The binder covers a surface of a bacterial four helix bundle protein made up of the N-terminal segment, an aromatic-rich loop with its flanking helices, and the C-terminal helix, where hydrophobic and basic side chains mingle. All structures and outcomes here are computational predictions, not measurements.

Target sequence: MHVNKLEDLIVWQEAKKLLIDVYSLTKKFPADEKYNLVKHIKECARNIPGNIAEGFGRFHYQDSARFYRIARGSLNELKSDIYCSLDLSYIDKADFENISKQVEYVGKLLNGTVRSLNKFNTNH

Starting binder: MSKEERLFELVLEAIEKLKKQGREELAKKLVKDEEEAKEIAKAILSGKDFQAAIFFLQSLNAAGGDEIYDKIEAVLDEQ

This is the structural model for those sequences.
Amino acid sequence: MHVNKLEDLIVWQEAKKLLIDVYSLTKKFPADEKYNLVKHIKECARNIPGNIAEGFGRFHYQDSARFYRIARGSLNELKSDIYCSLDLSYIDKADFENISKQVEYVGKLLNGTVRSLNKFNTNH
Amino acid sequence: MSKEERLFELVLEAIEKLKKQGREELAKKLVKDEEEAKEIAKAILSGKDFQAAIFFLQSLNAAGGDEIYDKIEAVLDEQ
Repeated sequence: MHVNKLEDLIVWQEAKKLLIDVYSLTKKFPADEKYNLVKHIKECARNIPGNIAEGFGRFHYQDSARFYRIARGSLNELKSDIYCSLDLSYIDKADFENISKQVEYVGKLLNGTVRSLNKFNTNH
Repeated sequence: MSKEERLFELVLEAIEKLKKQGREELAKKLVKDEEEAKEIAKAILSGKDFQAAIFFLQSLNAAGGDEIYDKIEAVLDEQ
């Protein structure tokens, strides 16, 4: 029997990559945003892999699904903040497109995970 | 062919897809041999030990294996 580890979970790996890129991106933001938009963006970015890890550690698929849905919510908050950052001219179009592709990919993986958990719940 | 046998074949097909995409390291971590493929097929069918099934299905989704994923769902939906 193989060992399933959090660090091998693709959605978690991609959420961490997104976190790293978002943290790097916020270095471009004005200092006035450090305790406002930057703080919120970083919190959302951390909450995604954190809630994925929480869902992965659960033994009941309803508990697991709950945390994956919370991660999806944090991803949507991050998406909103990234749109706002573009509109405020804190980031350029290339940065926006790169982060948005990662957001979309993590969203696809989270939706697939929730879909699978819902399928198991319905069949049992 | 039983549902379990058909799911086993789809697991093997998914692993080959991962290898063709250059993800052989992931494929080996998911399924080291045929015995693990059977265990994953059982997990998918029963919903028991669902974390192994979710880990596999998530990896398949990441690899763009929507066709194989849909085939797995179709087997599960049969009476």

Each mutant is compared with the parent, the best design up to that point.

## Positions 29 and 50

What lysine 29 to aspartate and phenylalanine 50 to isoleucine do together is reduce predicted binding. In the parent, Lys29 pairs with target Asp8, and Phe50 rests against target Phe59, His60, Tyr61, Ser64, Leu117 and Phe120. The mutant cannot be placed reliably; charge repulsion, the missing ring or both may be responsible.

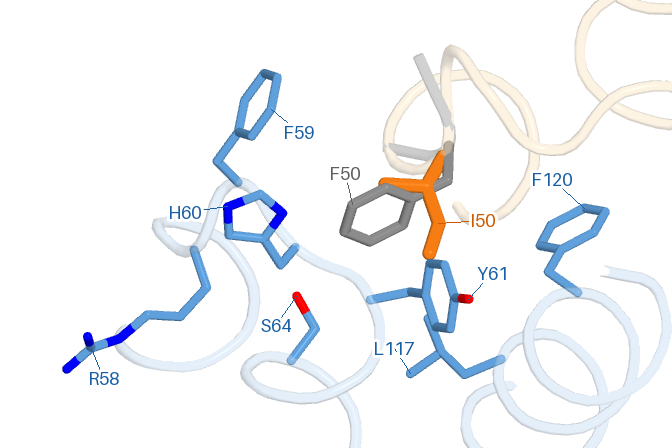
Phenylalanine 50 to isoleucine, with the old side chain gray, the new one orange and target residues, including Tyr61, Leu117 and Phe120, blue. The close-ups each come from a single predicted structure, whose polar contacts are dashed; the text goes by what most predictions agree on, which may be fewer bonds.

## Positions 36 and 58

For glutamate 36 to isoleucine with glutamine 58 to arginine, the prediction is that binding deteriorates. The parent's Glu36 hydrogen bonds to target His2, while Gln58 lies against target Leu9 and Val11 and bonds to Thr113. No dependable arrangement emerges, perhaps because a long, charged arginine fits poorly in this largely hydrophobic site.

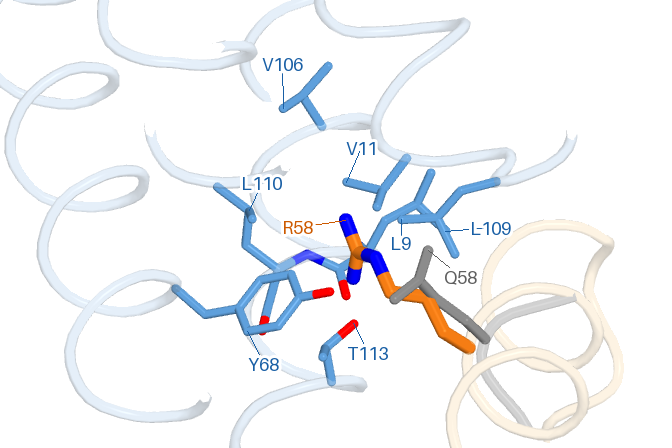
Glutamine 58 to arginine, overlaid on the parent's pose, near target Leu9, Val11 and Thr113.

## Positions 50 and 61

If the binder acquires phenylalanine 50 to tryptophan and asparagine 61 to leucine, the complex is expected to be far more stable. Trp50 meets the same target residues as phenylalanine, plausibly filling the site better. Where Asn61 only grazed the target, Leu61 rests on its Gly112 and makes a backbone hydrogen bond to its Lys108, which also gains a salt bridge with binder Asp66. Backbone bonds to target His124 and Phe56 are lost. Both substitutions are carried forward, their contributions unresolved.

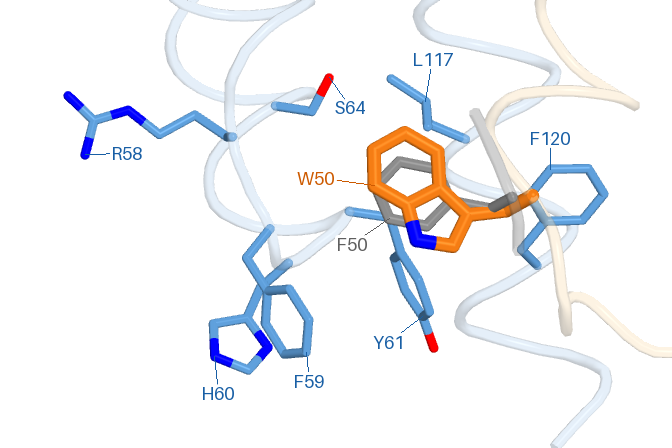
Phenylalanine 50 to tryptophan among target Phe59, His60, Tyr61, Leu117 and Phe120.

## Positions 51 and 55

The binder with glutamine 51 to lysine and phenylalanine 55 to aspartate is predicted to underperform the parent. Lys51 bonds to the backbone of target Phe56 and Arg58, in a loop that Gln51 only brushed. Asp55, however, trades the ring's contacts with target Asn4, Asp8 and Leu9 for Met1 and Val3, and binder Lys29 loses its salt bridge. The new carboxylate may repel target Asp8.

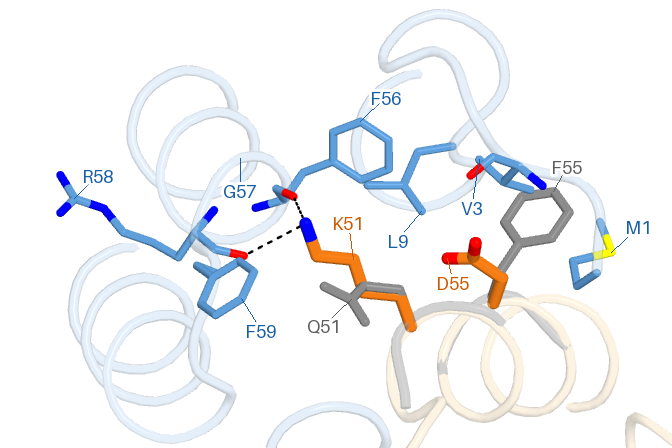
Glutamine 51 to lysine and phenylalanine 55 to aspartate near target Val3, Leu9, Phe56 and Arg58.

## Positions 66 and 73

The effect of aspartate 66 to asparagine with glutamate 73 to proline is to weaken modelled binding. Binder Asp66 and Glu73 form salt bridges with target Lys108 and Arg115, respectively, and neither replacement can. Proline may also distort the binder's last helix.

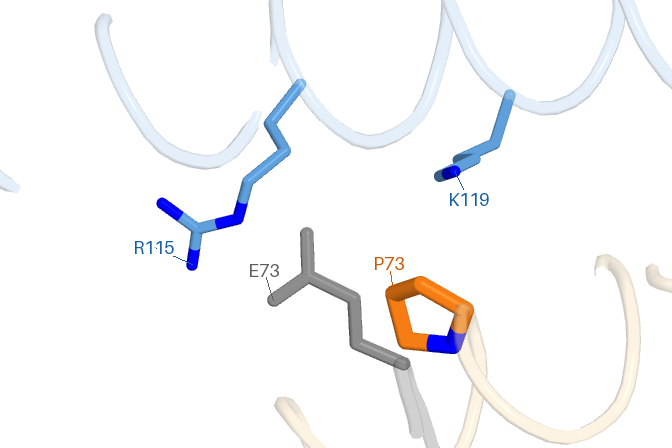
Glutamate 73 to proline beside target Arg115 and Lys119.

## Positions 45 and 51

With leucine 45 to isoleucine and glutamine 51 to lysine, predicted binding holds about steady. Binder position 45 gives up only a glancing contact with target Asn123, and Lys51 again bonds to the backbone of target Phe56 and Arg58. Lysine thus seems tolerated, which implicates Asp55 in the earlier decline. The parent is retained.

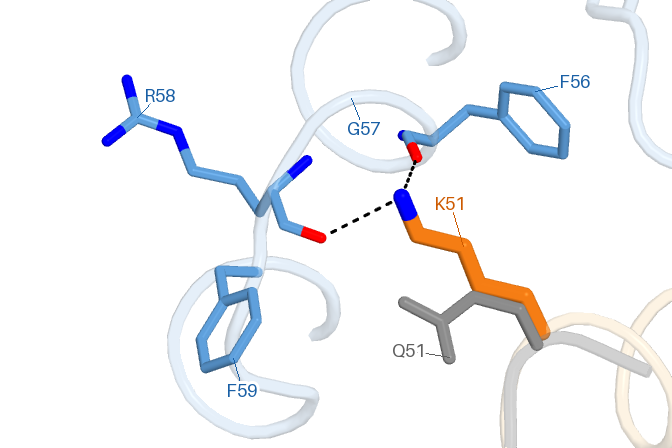
Glutamine 51 to lysine beside target Phe56, Gly57, Arg58 and Phe59.

## Positions 43 and 45

Given alanine 43 to aspartate and leucine 45 to phenylalanine, the complex should be about as stable as before, by prediction. Binder Asp43, like the alanine, scarcely reaches target Phe120, and Phe45 finds no lasting partner. Both positions appear peripheral, and neither substitution is kept.

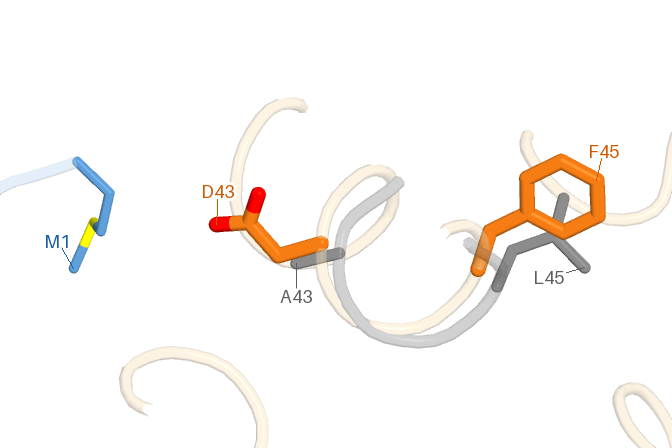
Alanine 43 to aspartate and leucine 45 to phenylalanine, shown with target Met1.

## Positions 45 and 55

The mutant with leucine 45 to isoleucine and phenylalanine 55 to aspartate falls short of the parent in predicted binding. Asp55 turns to target His2 and Val3, while binder Lys29 loses target Asp8 and binder Gln58 loses target Leu9. Since Ile45 makes no consistent contact and was tolerated earlier, aspartate is the likely liability in this parent.

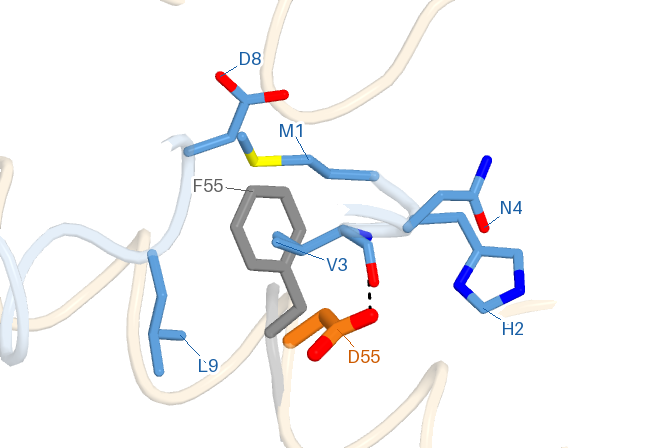
Phenylalanine 55 to aspartate near target His2, Val3, Asp8 and Leu9.

## Positions 45 and 58

What leucine 45 to isoleucine and glutamine 58 to isoleucine do is leave predicted binding roughly as it was. Binder Ile45 stays marginal. Ile58 gives up glutamine's hydrogen bond to target Thr113 and its contacts with Leu9 and Val11, settling against target Leu109, Gly112 and Thr113. The exchange seems even, and the parent stands.

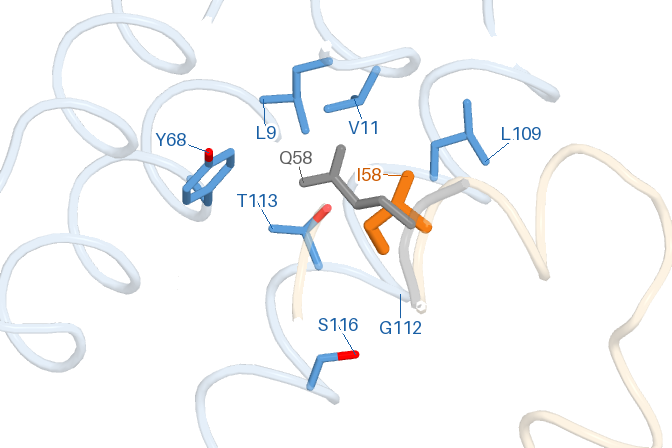
Glutamine 58 to isoleucine near target Leu109, Gly112 and Thr113.

## Positions 55 and 58

For phenylalanine 55 to aspartate combined with glutamine 58 to isoleucine, predicted binding improves. Asp55 now lies against target Val3, Leu9 and Ile10, bonding to the Ile10 backbone, and Ile58 reaches target Val11 as well as Leu109, Gly112 and Thr113. Binder Lys29 again loses its salt bridge, but the binder's backbone gains bonds to target His124 and Tyr61. Neither substitution helped in earlier pairings, so the gain may depend on a shift in fit that requires both. Both are carried forward.

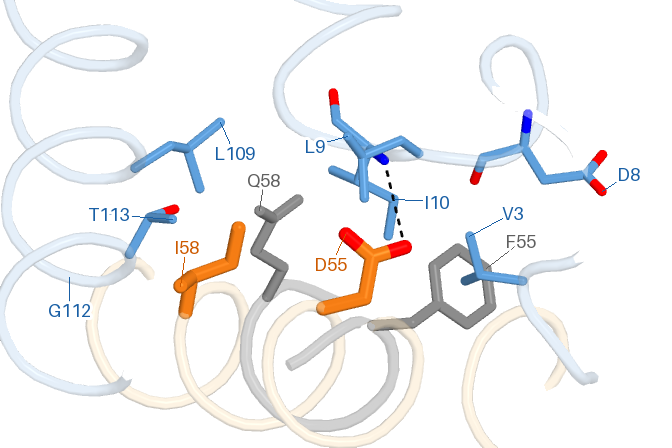
Phenylalanine 55 to aspartate and glutamine 58 to isoleucine near target Leu9, Ile10, Leu109 and Thr113.

## Positions 31 and 36

Should the binder take on valine 31 to threonine and glutamate 36 to aspartate, the modelled complex becomes less stable. Binder position 31 has no steady partner either way. The shorter Asp36 keeps glutamate's bond to the backbone of target Met1 but no longer packs there, a small change that explains the result only partly.

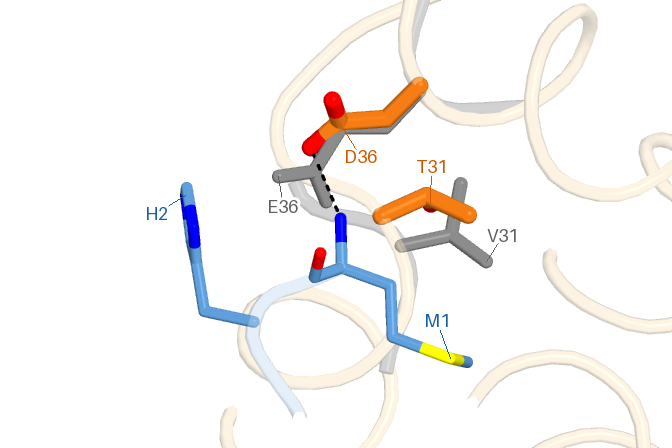
Valine 31 to threonine and glutamate 36 to aspartate, shown with target Met1 and His2.

## Positions 50 and 55

The binder with tryptophan 50 to leucine and aspartate 55 to phenylalanine is expected to bind less well than the parent. Leu50 retains contact with target Tyr61, Leu117 and Phe120 and adds His60, but presumably offers less surface than tryptophan. Phe55 returns to target Asn4, Asp8 and Leu9, and binder Lys29 regains its salt bridge, while backbone bonds to target Met1, Ile10 and His124 disappear. Either substitution could contribute.

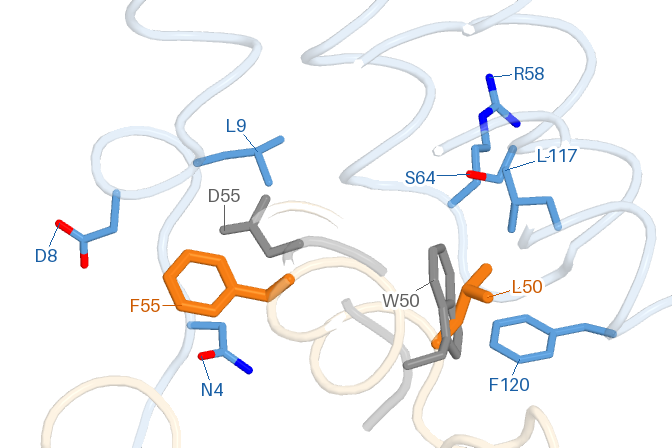
Tryptophan 50 to leucine and aspartate 55 to phenylalanine near target Asp8, Leu9, Leu117 and Phe120.

## Positions 26 and 61

Together, leucine 26 to asparagine and leucine 61 to isoleucine lower predicted binding. Binder position 26 stays clear of the target, and Ile61, like leucine in this parent, only skims target Gly112 and Arg115. The contacts offer no explanation, though both replacements generally favor helices less than leucine does.

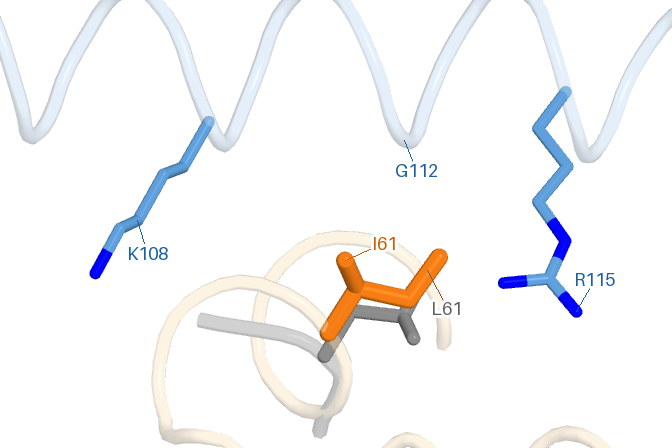
Leucine 61 to isoleucine near target Lys108, Gly112 and Arg115.

## Positions 23 and 73

With arginine 23 to glutamine and glutamate 73 to lysine, predicted binding deteriorates sharply. The parent's Arg23 has no regular target contact, whereas Glu73 pairs with target Arg115 and lies against Lys119. The mutant finds no convincing pose, probably because lysine brings positive charge to this basic patch.

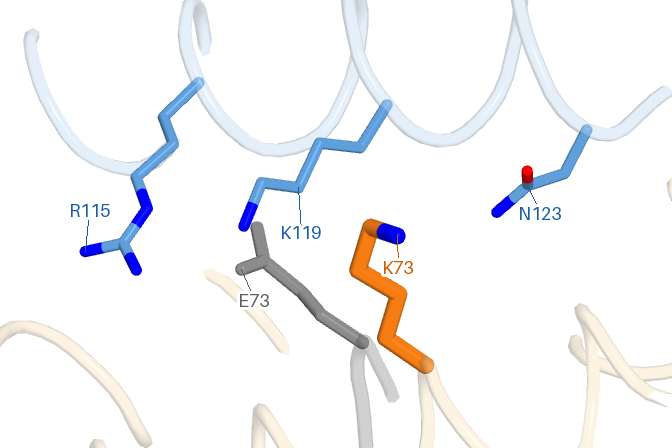
Glutamate 73 to lysine near target Arg115, Lys119 and Asn123.

## Positions 39 and 62

Once glutamate 39 to tryptophan and alanine 62 to glycine are introduced, the complex is predicted to be much less stable. Trp39 adds a contact with target His2, but Gly62 largely loses alanine's packing against target Tyr105, and binder Ile58 parts from target Leu109. Glycine may leave a gap and loosen this central binder helix, although the tryptophan cannot be ruled out.

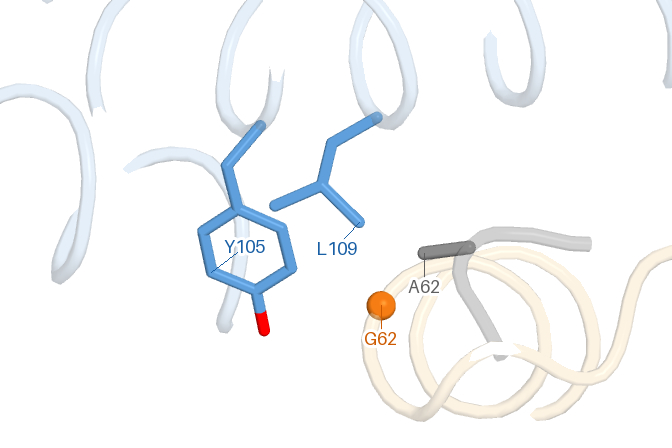
Alanine 62 to glycine beside target Tyr105 and Leu109.

## Positions 51 and 55 revisited

The binder with glutamine 51 to lysine and aspartate 55 to valine is predicted to outbind the parent by a wide margin. Lys51 keeps glutamine's bond to the target Phe56 backbone and adds one to Arg58. Val55 gives up target Ile10 but nestles among Val3, Asp8, Leu9 and Phe56. Binder Lys29 recovers its salt bridge and Trp50 gains target Phe56, although backbone bonds to target His124 and Tyr61 are lost. A compact, uncharged side chain plausibly suits this mostly hydrophobic site beside an acid, but valine is never tested without the lysine. Both are kept.

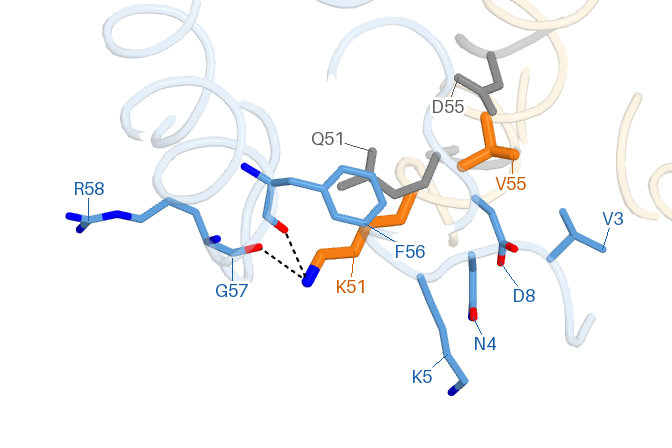
Glutamine 51 to lysine and aspartate 55 to valine near target Val3, Asp8, Phe56 and Arg58.

## What the target wants

The best design overall, predicted to bind far better than the starting binder, carries Trp50, Lys51, Val55, Ile58 and Leu61.

Final binder: MSKEERLFELVLEAIEKLKKQGREELAKKLVKDEEEAKEIAKAILSGKDWKAAIVFLISLLAAGGDEIYDKIEAVLDEQ

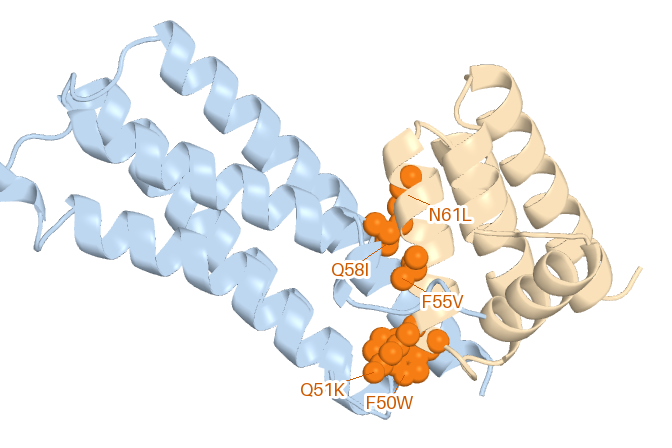
The final complex, with the target pale blue, the binder pale orange and the substituted side chains as orange spheres.

The predictions favor a largely hydrophobic face on the binder's fourth helix: a large aromatic at 50 against target Tyr61, Leu117 and Phe120, compact aliphatic residues at 55 and 58 around target Leu9, leucine at 61, and alanine at 62 by target Tyr105. Binder Ile54, never varied, also covers target Leu117 and Phe120. Complementary polar groups border this face, with lysine at 51 bonding to the target's loop backbone, lysine at 29 facing target Asp8, and acids at 66, 70, 73 and 77 facing target Lys108, Arg115 and Lys119. Binder positions 43 and 45 appear permissive.

Because substitutions come in pairs, the cautions are inferences. The predictions disfavor removing or reversing the bordering charges, replacing glutamate at 36, shrinking position 50, and placing arginine at 58, glycine at 62 or proline at 73. Aspartate at 55 is favored only alongside Ile58, and even there the combination of Val55 and Lys51 is predicted to do much better.